# Redesigning an antibody Fv against a molybdopterin synthase sulfur carrier subunit

The target is the molybdopterin synthase sulfur carrier subunit from Carboxydothermus.

Target sequence: MSNISVQVKVDNFLLKNSLRLKACHEIVEVPELSSISTLLEIIGLNKDLISFVTVNGERKDLAYKLQENDVVAFYPYISGG

Starting design, an antibody Fv numbered sequentially along each chain: VH: QVQLVQSGAEVKKPGSSVKVSCKASGGTFRNSVWSWVRQAPGQGLEWMGWIVPIFGLKNYAQKFQGRVIITADESSNTAYMELNSLKSEDTAVYYCAKSDFGSYSSYSYSPSPYSDIWGQGTMVTVSS VL: DIVLTQTPLSLPVSLGDQASISCRSSQSLLNKFGVNYLHWYLQKPGQSPKLLIYKASNRASGVPDRFSGSGSGTDFTLKISRVEAEDLGVYFCSQSSSKGGRTFGAGTKLELK

Every structure and every binding effect reported here is a computed prediction; nothing has been measured.

## 1. VL S96A with VL R102Y

Step 1 makes two mutations in CDR-L3 of the starting design, S96A and R102Y. Their predicted consequence is weakened binding, so the starting design remains the incumbent. Before the change, S96 lightly touches target M1 and N3, and R102 lightly touches M1 and S2. The variant's complex cannot be placed with confidence, so its own contacts are unknown. R102Y removes a positive charge from a site near the acidic target residue E32, which may contribute, but the two mutations are not separated.

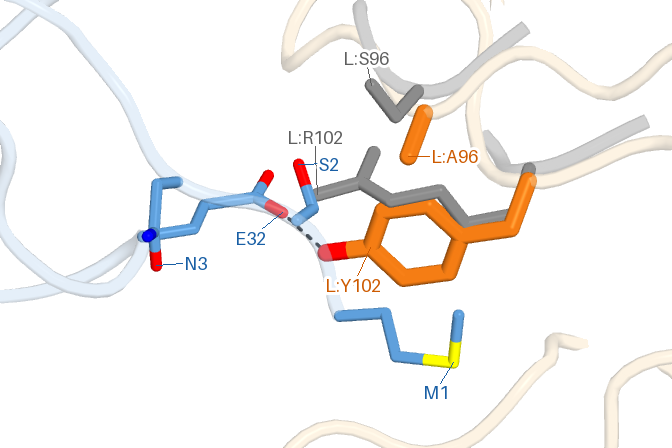
VL S96A and R102Y with target residues M1, S2, N3 and E32; old side chains are gray, new ones orange and target residues blue. Dashes in these pictures mark polar contacts in a single prediction; the text goes by what most predictions agree on, which may be fewer bonds.

## 2. VH S108Y with VL F33T

Step 2 combines S108Y in CDR-H3 with F33T in CDR-L1. The predicted affinity class is severely compromised, and neither mutation is kept. S108 has no lasting contact with the target. F33 is much busier: its ring packs against target S5, V6, Q7, I27 and N69. The model gives no reliable placement for the variant. Threonine is smaller than phenylalanine and lacks an aromatic ring, so it probably cannot fill the same space, although a contribution from S108Y cannot be excluded.

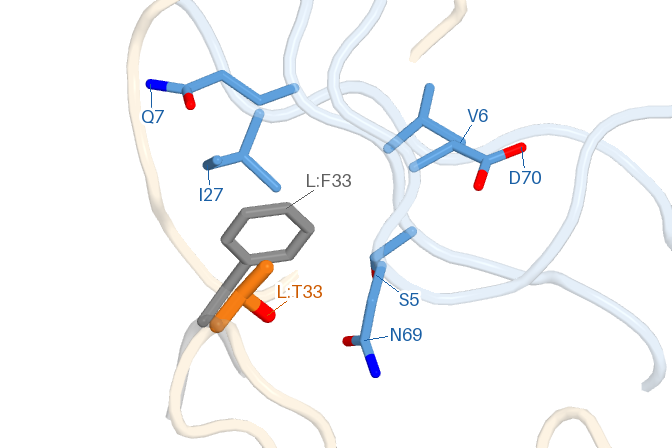
VL F33T, with the variant laid onto the earlier design's pose, and target residues S5, V6, Q7, I27, N69 and D70.

## 3. VH Y109F with VL S96R

Step 3 pairs Y109F in CDR-H3 with S96R in CDR-L3. The variant's predicted binding falls far short of the incumbent's, and the starting design stays in place. Y109 makes only slight contact with target E26 and I27, and S96 only grazes M1 and N3. No trustworthy complex emerges for the variant. Y109F keeps the ring and loses a hydroxyl, whereas S96R puts a long, charged side chain where a small one sat. The larger change may be the more disruptive, but the contacts do not settle it.

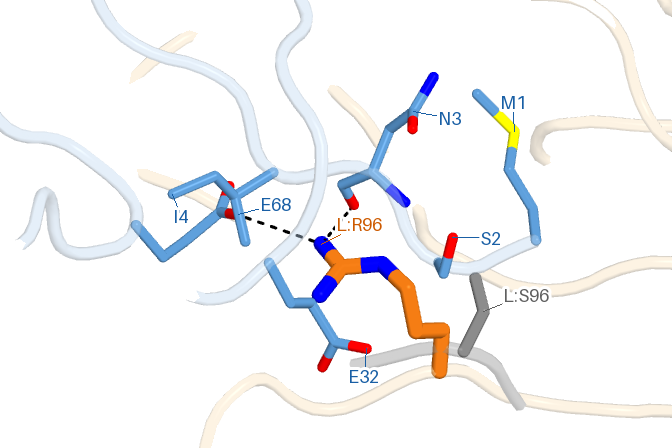
VL S96R with target residues M1, S2, N3, I4, E32 and E68.

## 4. VH S103Y

Step 4 makes a single mutation in CDR-H3, S103Y. The predicted affinity flag points up, and the variant becomes the new incumbent. S103 has no steady target contact, while Y103 packs against target R20, V28 and I43 and hydrogen-bonds to E26. Nearby, S105 gains packing and a hydrogen bond at E26, and Y104 exchanges its packing on R20 for a backbone-to-backbone hydrogen bond with E29. A plausible reason for the gain is that a large aromatic side chain covers target surface that serine is too small to reach.

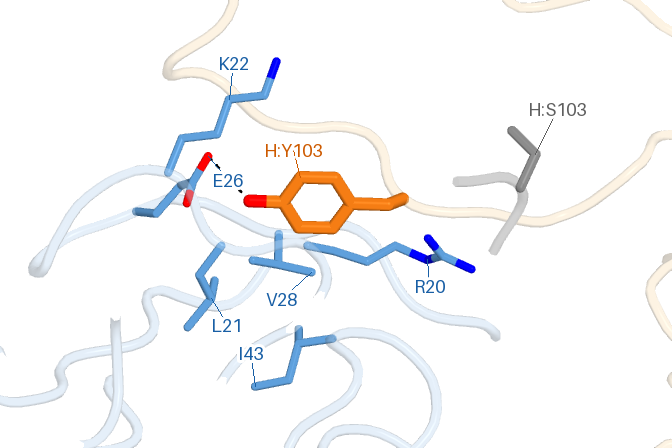
VH S103Y, with the old binder laid onto the new pose, and target residues R20, L21, K22, E26, V28 and I43.

## 5. VH Y103S with VL K32Y

Step 5 joins Y103S in CDR-H3 to K32Y in CDR-L1. Once both are introduced, the binder is predicted to become a much weaker one, and the incumbent keeps Y103 and K32. Y103S gives up the packing on target R20, V28 and I43 and the hydrogen bond to E26. K32 packs on target N69 and hydrogen-bonds to it through its own backbone. The variant has no dependable modelled complex. Because Y103S alone would simply restore the starting design, which does have one, K32Y probably adds to the damage.

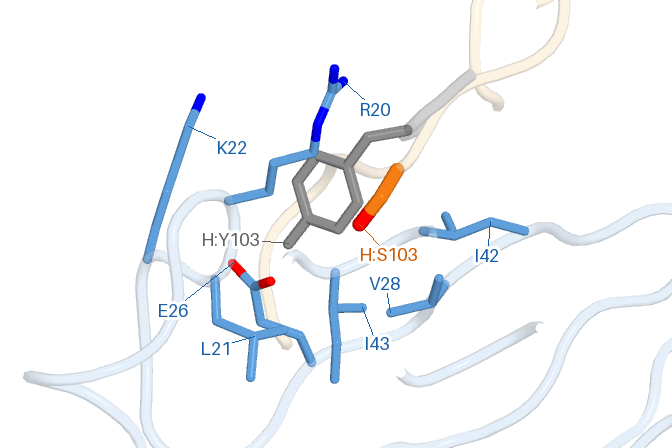
VH Y103S with target residues R20, L21, K22, E26, V28, I42 and I43.

## 6. VH Y107N with VL K55R

Step 6 tests Y107N in CDR-H3 together with K55R in CDR-L2. With both engineered in, the target is predicted to find the binder a looser partner, so neither is carried forward. Y107 packs on target A23 and E26, and N107 holds no steady contact. R55 keeps the salt bridge that K55 makes with target E29. Elsewhere, VH N59 gains a hydrogen bond to E32 and VL R102 packs on M1, but VH W50, Y103 and Y104 each lose a contact. The smaller, polar asparagine may be the weak point, though the pair is not separated.

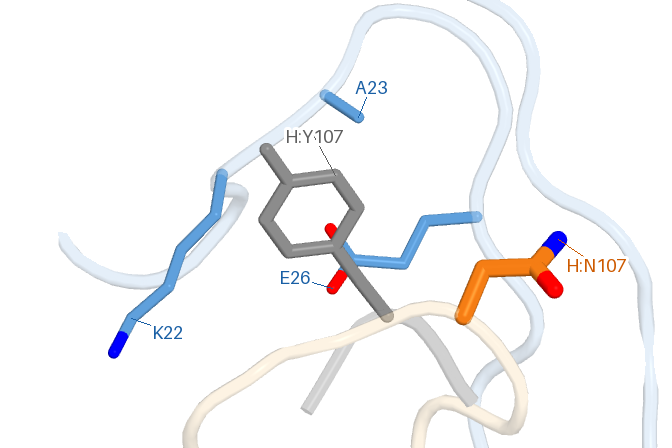
VH Y107N with target residues K22, A23 and E26.

## 7. VL Y54K

Step 7 makes one mutation, Y54K, in the VL framework. The predicted consequence is heavily weakened binding, and Y54 stays. In the incumbent this tyrosine only brushes target M1, yet its replacement leaves the complex without a confident placement. Lysine substitutes a flexible, charged chain for an aromatic ring, which may suit this spot poorly. So slight a contact does not account for so large a predicted loss.

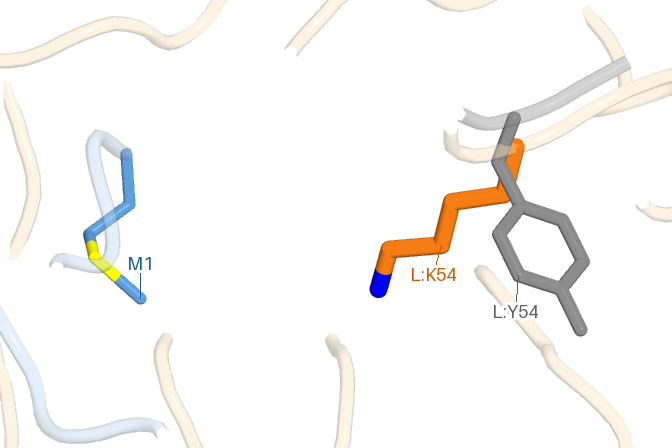
VL Y54K with target residue M1.

## 8. VH V33L and Y107L with VL V35I

Step 8 brings in three mutations: V33L in CDR-H1, Y107L in CDR-H3 and V35I in CDR-L1. The predicted affinity class is improved, and all three join the incumbent. L33 packs on target S2, which V33 merely touches, and VH W50 gains a hydrogen bond to S2. L107 keeps the packing on A23 but loses that on E26. I35 adds a light touch on I27 to the one on S5. Elsewhere, VH Y103 loses its packing on I43. Slightly larger nonpolar side chains at VH 33 and VL 35 may fill space better, but no single mutation can claim the gain.

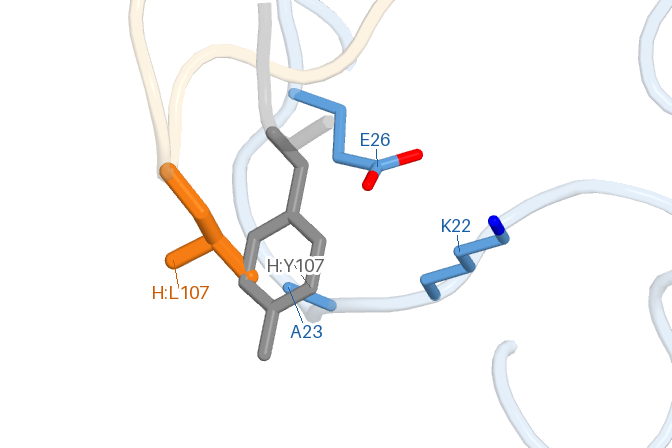
VH Y107L with target residues K22, A23 and E26.

## 9. VH F101I with VL Y37L

Step 9 combines F101I in CDR-H3 with Y37L in CDR-L1. The variant's predicted binding is far below the incumbent's, and both aromatic residues are retained. F101 packs on target P31 and I42. Y37 hydrogen-bonds to S5, including its backbone, and to E68, on which it also packs. The variant's complex is not modelled with confidence. Leucine cannot form Y37's side-chain hydrogen bonds, and isoleucine lacks F101's ring; either loss could contribute, and their shares are unknown.

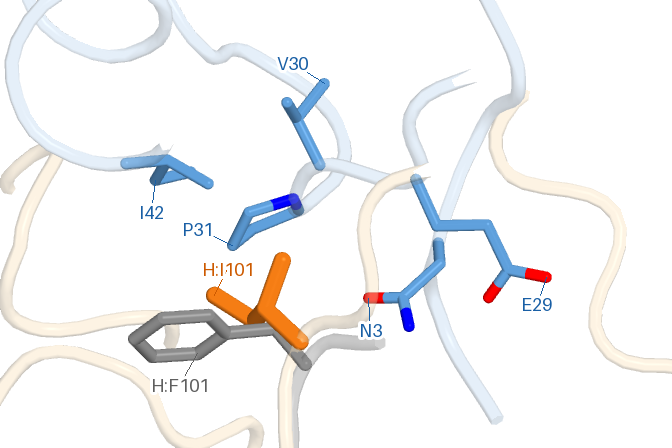
VH F101I, with the variant laid onto the earlier design's pose, and target residues N3, E29, V30, P31 and I42.

## 10. VH D100N with VL K55L

Step 10 pairs D100N in CDR-H3 with K55L in CDR-L2. The predicted affinity flag points down, and the incumbent is unchanged. D100 touches target N3 only lightly, and N100 has no steady contact. The clearer change is at VL 55, where K55's salt bridge with E29 gives way to a faint touch from L55. VH Y114 gains packing and a hydrogen bond at E29, evidently without making up the deficit. Leucine has no charge to pair with the acidic E29, a likely but unisolated reason for the loss.

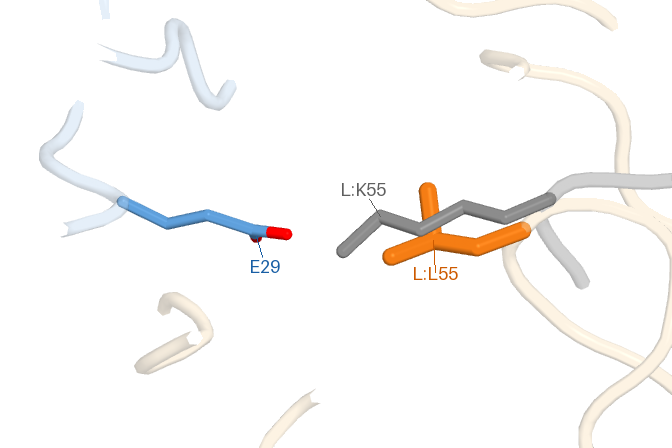
VL K55L with target residue E29.

## 11. VH I54R with VH D116E

Step 11 introduces I54R in CDR-H2 and D116E in CDR-H3. With them the binder is predicted to become a tighter one, and both enter the incumbent. I54 has no steady target contact, whereas R54 forms a salt bridge with target E41. E116 makes a slight contact with M1 where D116 makes none. In CDR-H3, Y103 packs on I43, S105 on V28 and L107 on K22. Pairing a positive side chain with the acidic E41 offers a sensible explanation, although D116E arrives at the same time.

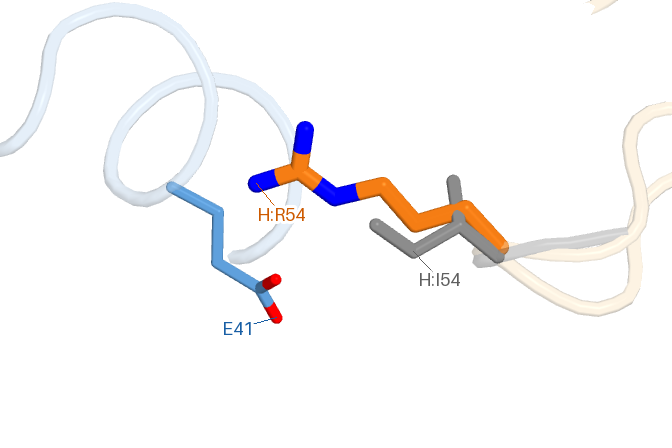
VH I54R with target residue E41.

## 12. VH T28S

Step 12 makes a single mutation in CDR-H1, T28S. If it is engineered in, the target is predicted to find the binder an essentially unchanged partner, and the incumbent keeps T28. Neither the threonine nor the serine has a steady contact with the target. The two are small, polar and alike in chemistry, so a neutral prediction is unsurprising.

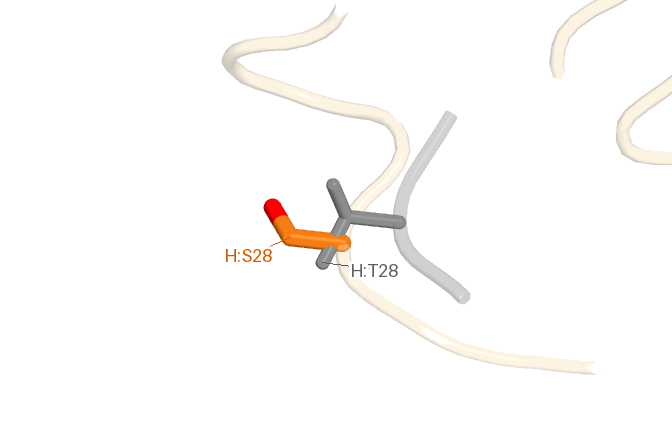
VH T28S, with no target residue close enough to be drawn.

## 13. VH L57R with VL S96D

Step 13 joins L57R in CDR-H2 to S96D in CDR-L3. The predicted consequence is severely weakened binding, and neither is adopted. The new side chains do not lack partners: R57 packs on target L33 and S34 and hydrogen-bonds to T38 and to the backbone of L33, while D96 keeps S96's packing on M1 and adds a hydrogen bond to its backbone. CDR-H3, however, loses S105's packing on V28 and the backbone-to-backbone hydrogen bonds from Y104 to E29 and from S106 to I27. Those losses may outweigh the local gains, but the contacts do not fully explain the size of the drop.

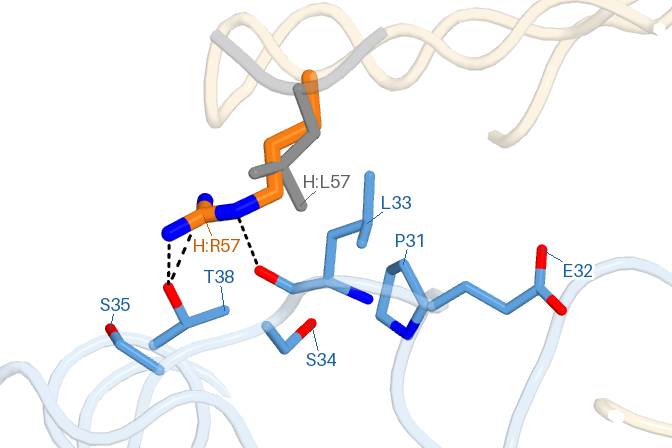
VH L57R with target residues P31, E32, L33, S34, S35 and T38.

## 14. VH G102L with VL S97L

Step 14 combines G102L in CDR-H3 with S97L in CDR-L3. The predicted affinity class is improved, and both leucines are carried forward. Neither position has a steady target contact before or after the change. VL S98 gains a hydrogen bond to target E32, while VH Y103 and S105 lose packing on I43 and V28, and Y104 loses its backbone-to-backbone hydrogen bond with E29. The contacts therefore leave the improvement largely unexplained.

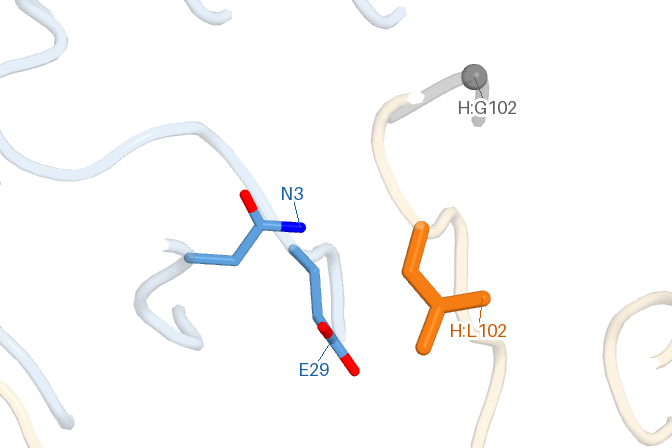
VH G102L, with the old binder laid onto the new pose, and target residues N3 and E29.

## 15. VH Y103Q with VH Y104R

Step 15 changes two neighbors in CDR-H3, Y103Q and Y104R. The variant's predicted binding parallels the incumbent's, which stays as it is. Y103 no longer holds a steady target contact in the incumbent, and Q103 makes none either. Y104 packs on target E29, and R104 loses that packing. With little contact at stake, a near-neutral result is plausible.

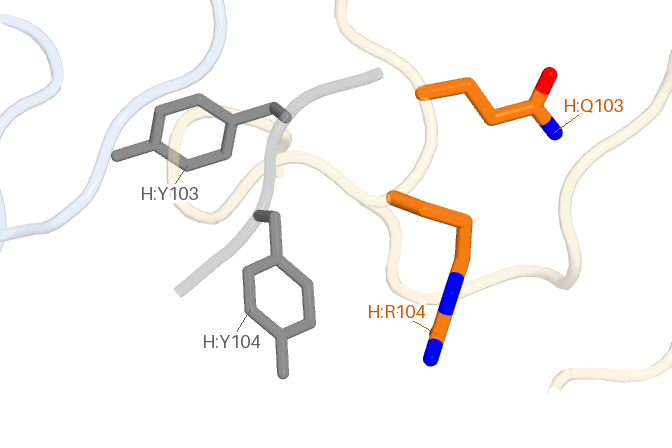
VH Y103Q and Y104R, with the old binder laid onto the new pose and no target residue close enough to be drawn.

## 16. VH L57Y with VH Y109R

Step 16 pairs L57Y in CDR-H2 with Y109R in CDR-H3. The predicted affinity flag is flat, and the incumbent is retained. L57 packs on target P31 and L33. Y57 packs on L33, S34 and T38 and hydrogen-bonds to T38 and to the backbone of S35. In exchange, VH N59 loses its packing on L33, and R109 lacks the contact that Y109 makes with K22. Gains and losses may roughly cancel.

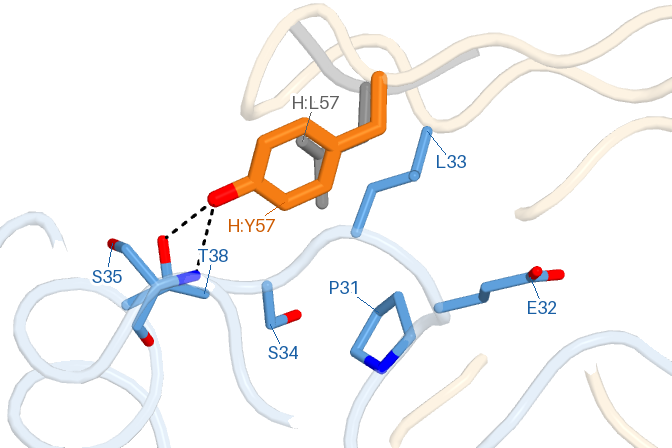
VH L57Y with target residues P31, E32, L33, S34, S35 and T38.

## Final design

The best design is the incumbent from step 14. It carries VH V33L, I54R, G102L, S103Y, Y107L and D116E, with VL V35I and S97L, and is predicted to bind far better than the starting design.

Final design: VH: QVQLVQSGAEVKKPGSSVKVSCKASGGTFRNSLWSWVRQAPGQGLEWMGWIVPRFGLKNYAQKFQGRVIITADESSNTAYMELNSLKSEDTAVYYCAKSDFLYYSSLSYSPSPYSEIWGQGTMVTVSS VL: DIVLTQTPLSLPVSLGDQASISCRSSQSLLNKFGINYLHWYLQKPGQSPKLLIYKASNRASGVPDRFSGSGSGTDFTLKISRVEAEDLGVYFCSQSLSKGGRTFGAGTKLELK

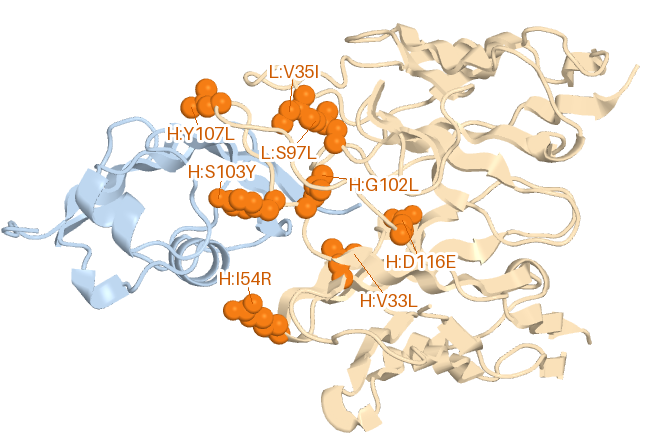
The whole final complex, with the target pale blue, the binder pale orange and the side chains that differ from the start shown as orange spheres.

## What this target wants from a binder

The predictions favor nonpolar and aromatic side chains over the target's nonpolar patches, ringed by positive charges that meet its acidic residues. On VH, F55 packs on T38, E41 and I42, L57 on P31 and L33, and F101 on P31, while W50 covers S2, E32 and L33. On VL, F33 sits over S5, V6, Q7, I27 and N69, and Y37 adds hydrogen bonds to S5 and E68. Replacing F33, Y37 or F101 with a smaller or non-aromatic residue accompanies large predicted losses, always alongside a second mutation.

For charge, VL K55 pairs with E29 and VL R102 with E32. Losing either positive charge accompanies a weaker prediction, though K55R also comes with one despite keeping its salt bridge. VH R54 pairs with E41 when introduced, but that bridge is not among the final model's steady contacts.

VL S96 is best left small and polar: alanine, arginine and aspartate all appear in weaker variants, none tested alone. VL Y54 is the clearest residue to keep, since Y54K alone is predicted to be very harmful. At VH 57, arginine accompanies a large loss and tyrosine a neutral result, so leucine remains a sound choice.

CDR-H3 is more forgiving in places. S103Y helps on its own early on, yet Y103Q with Y104R is neutral later, so the value of Y103 seems to depend on the surrounding design. At VH 107, leucine belongs to an improved combination and asparagine to a weakened one.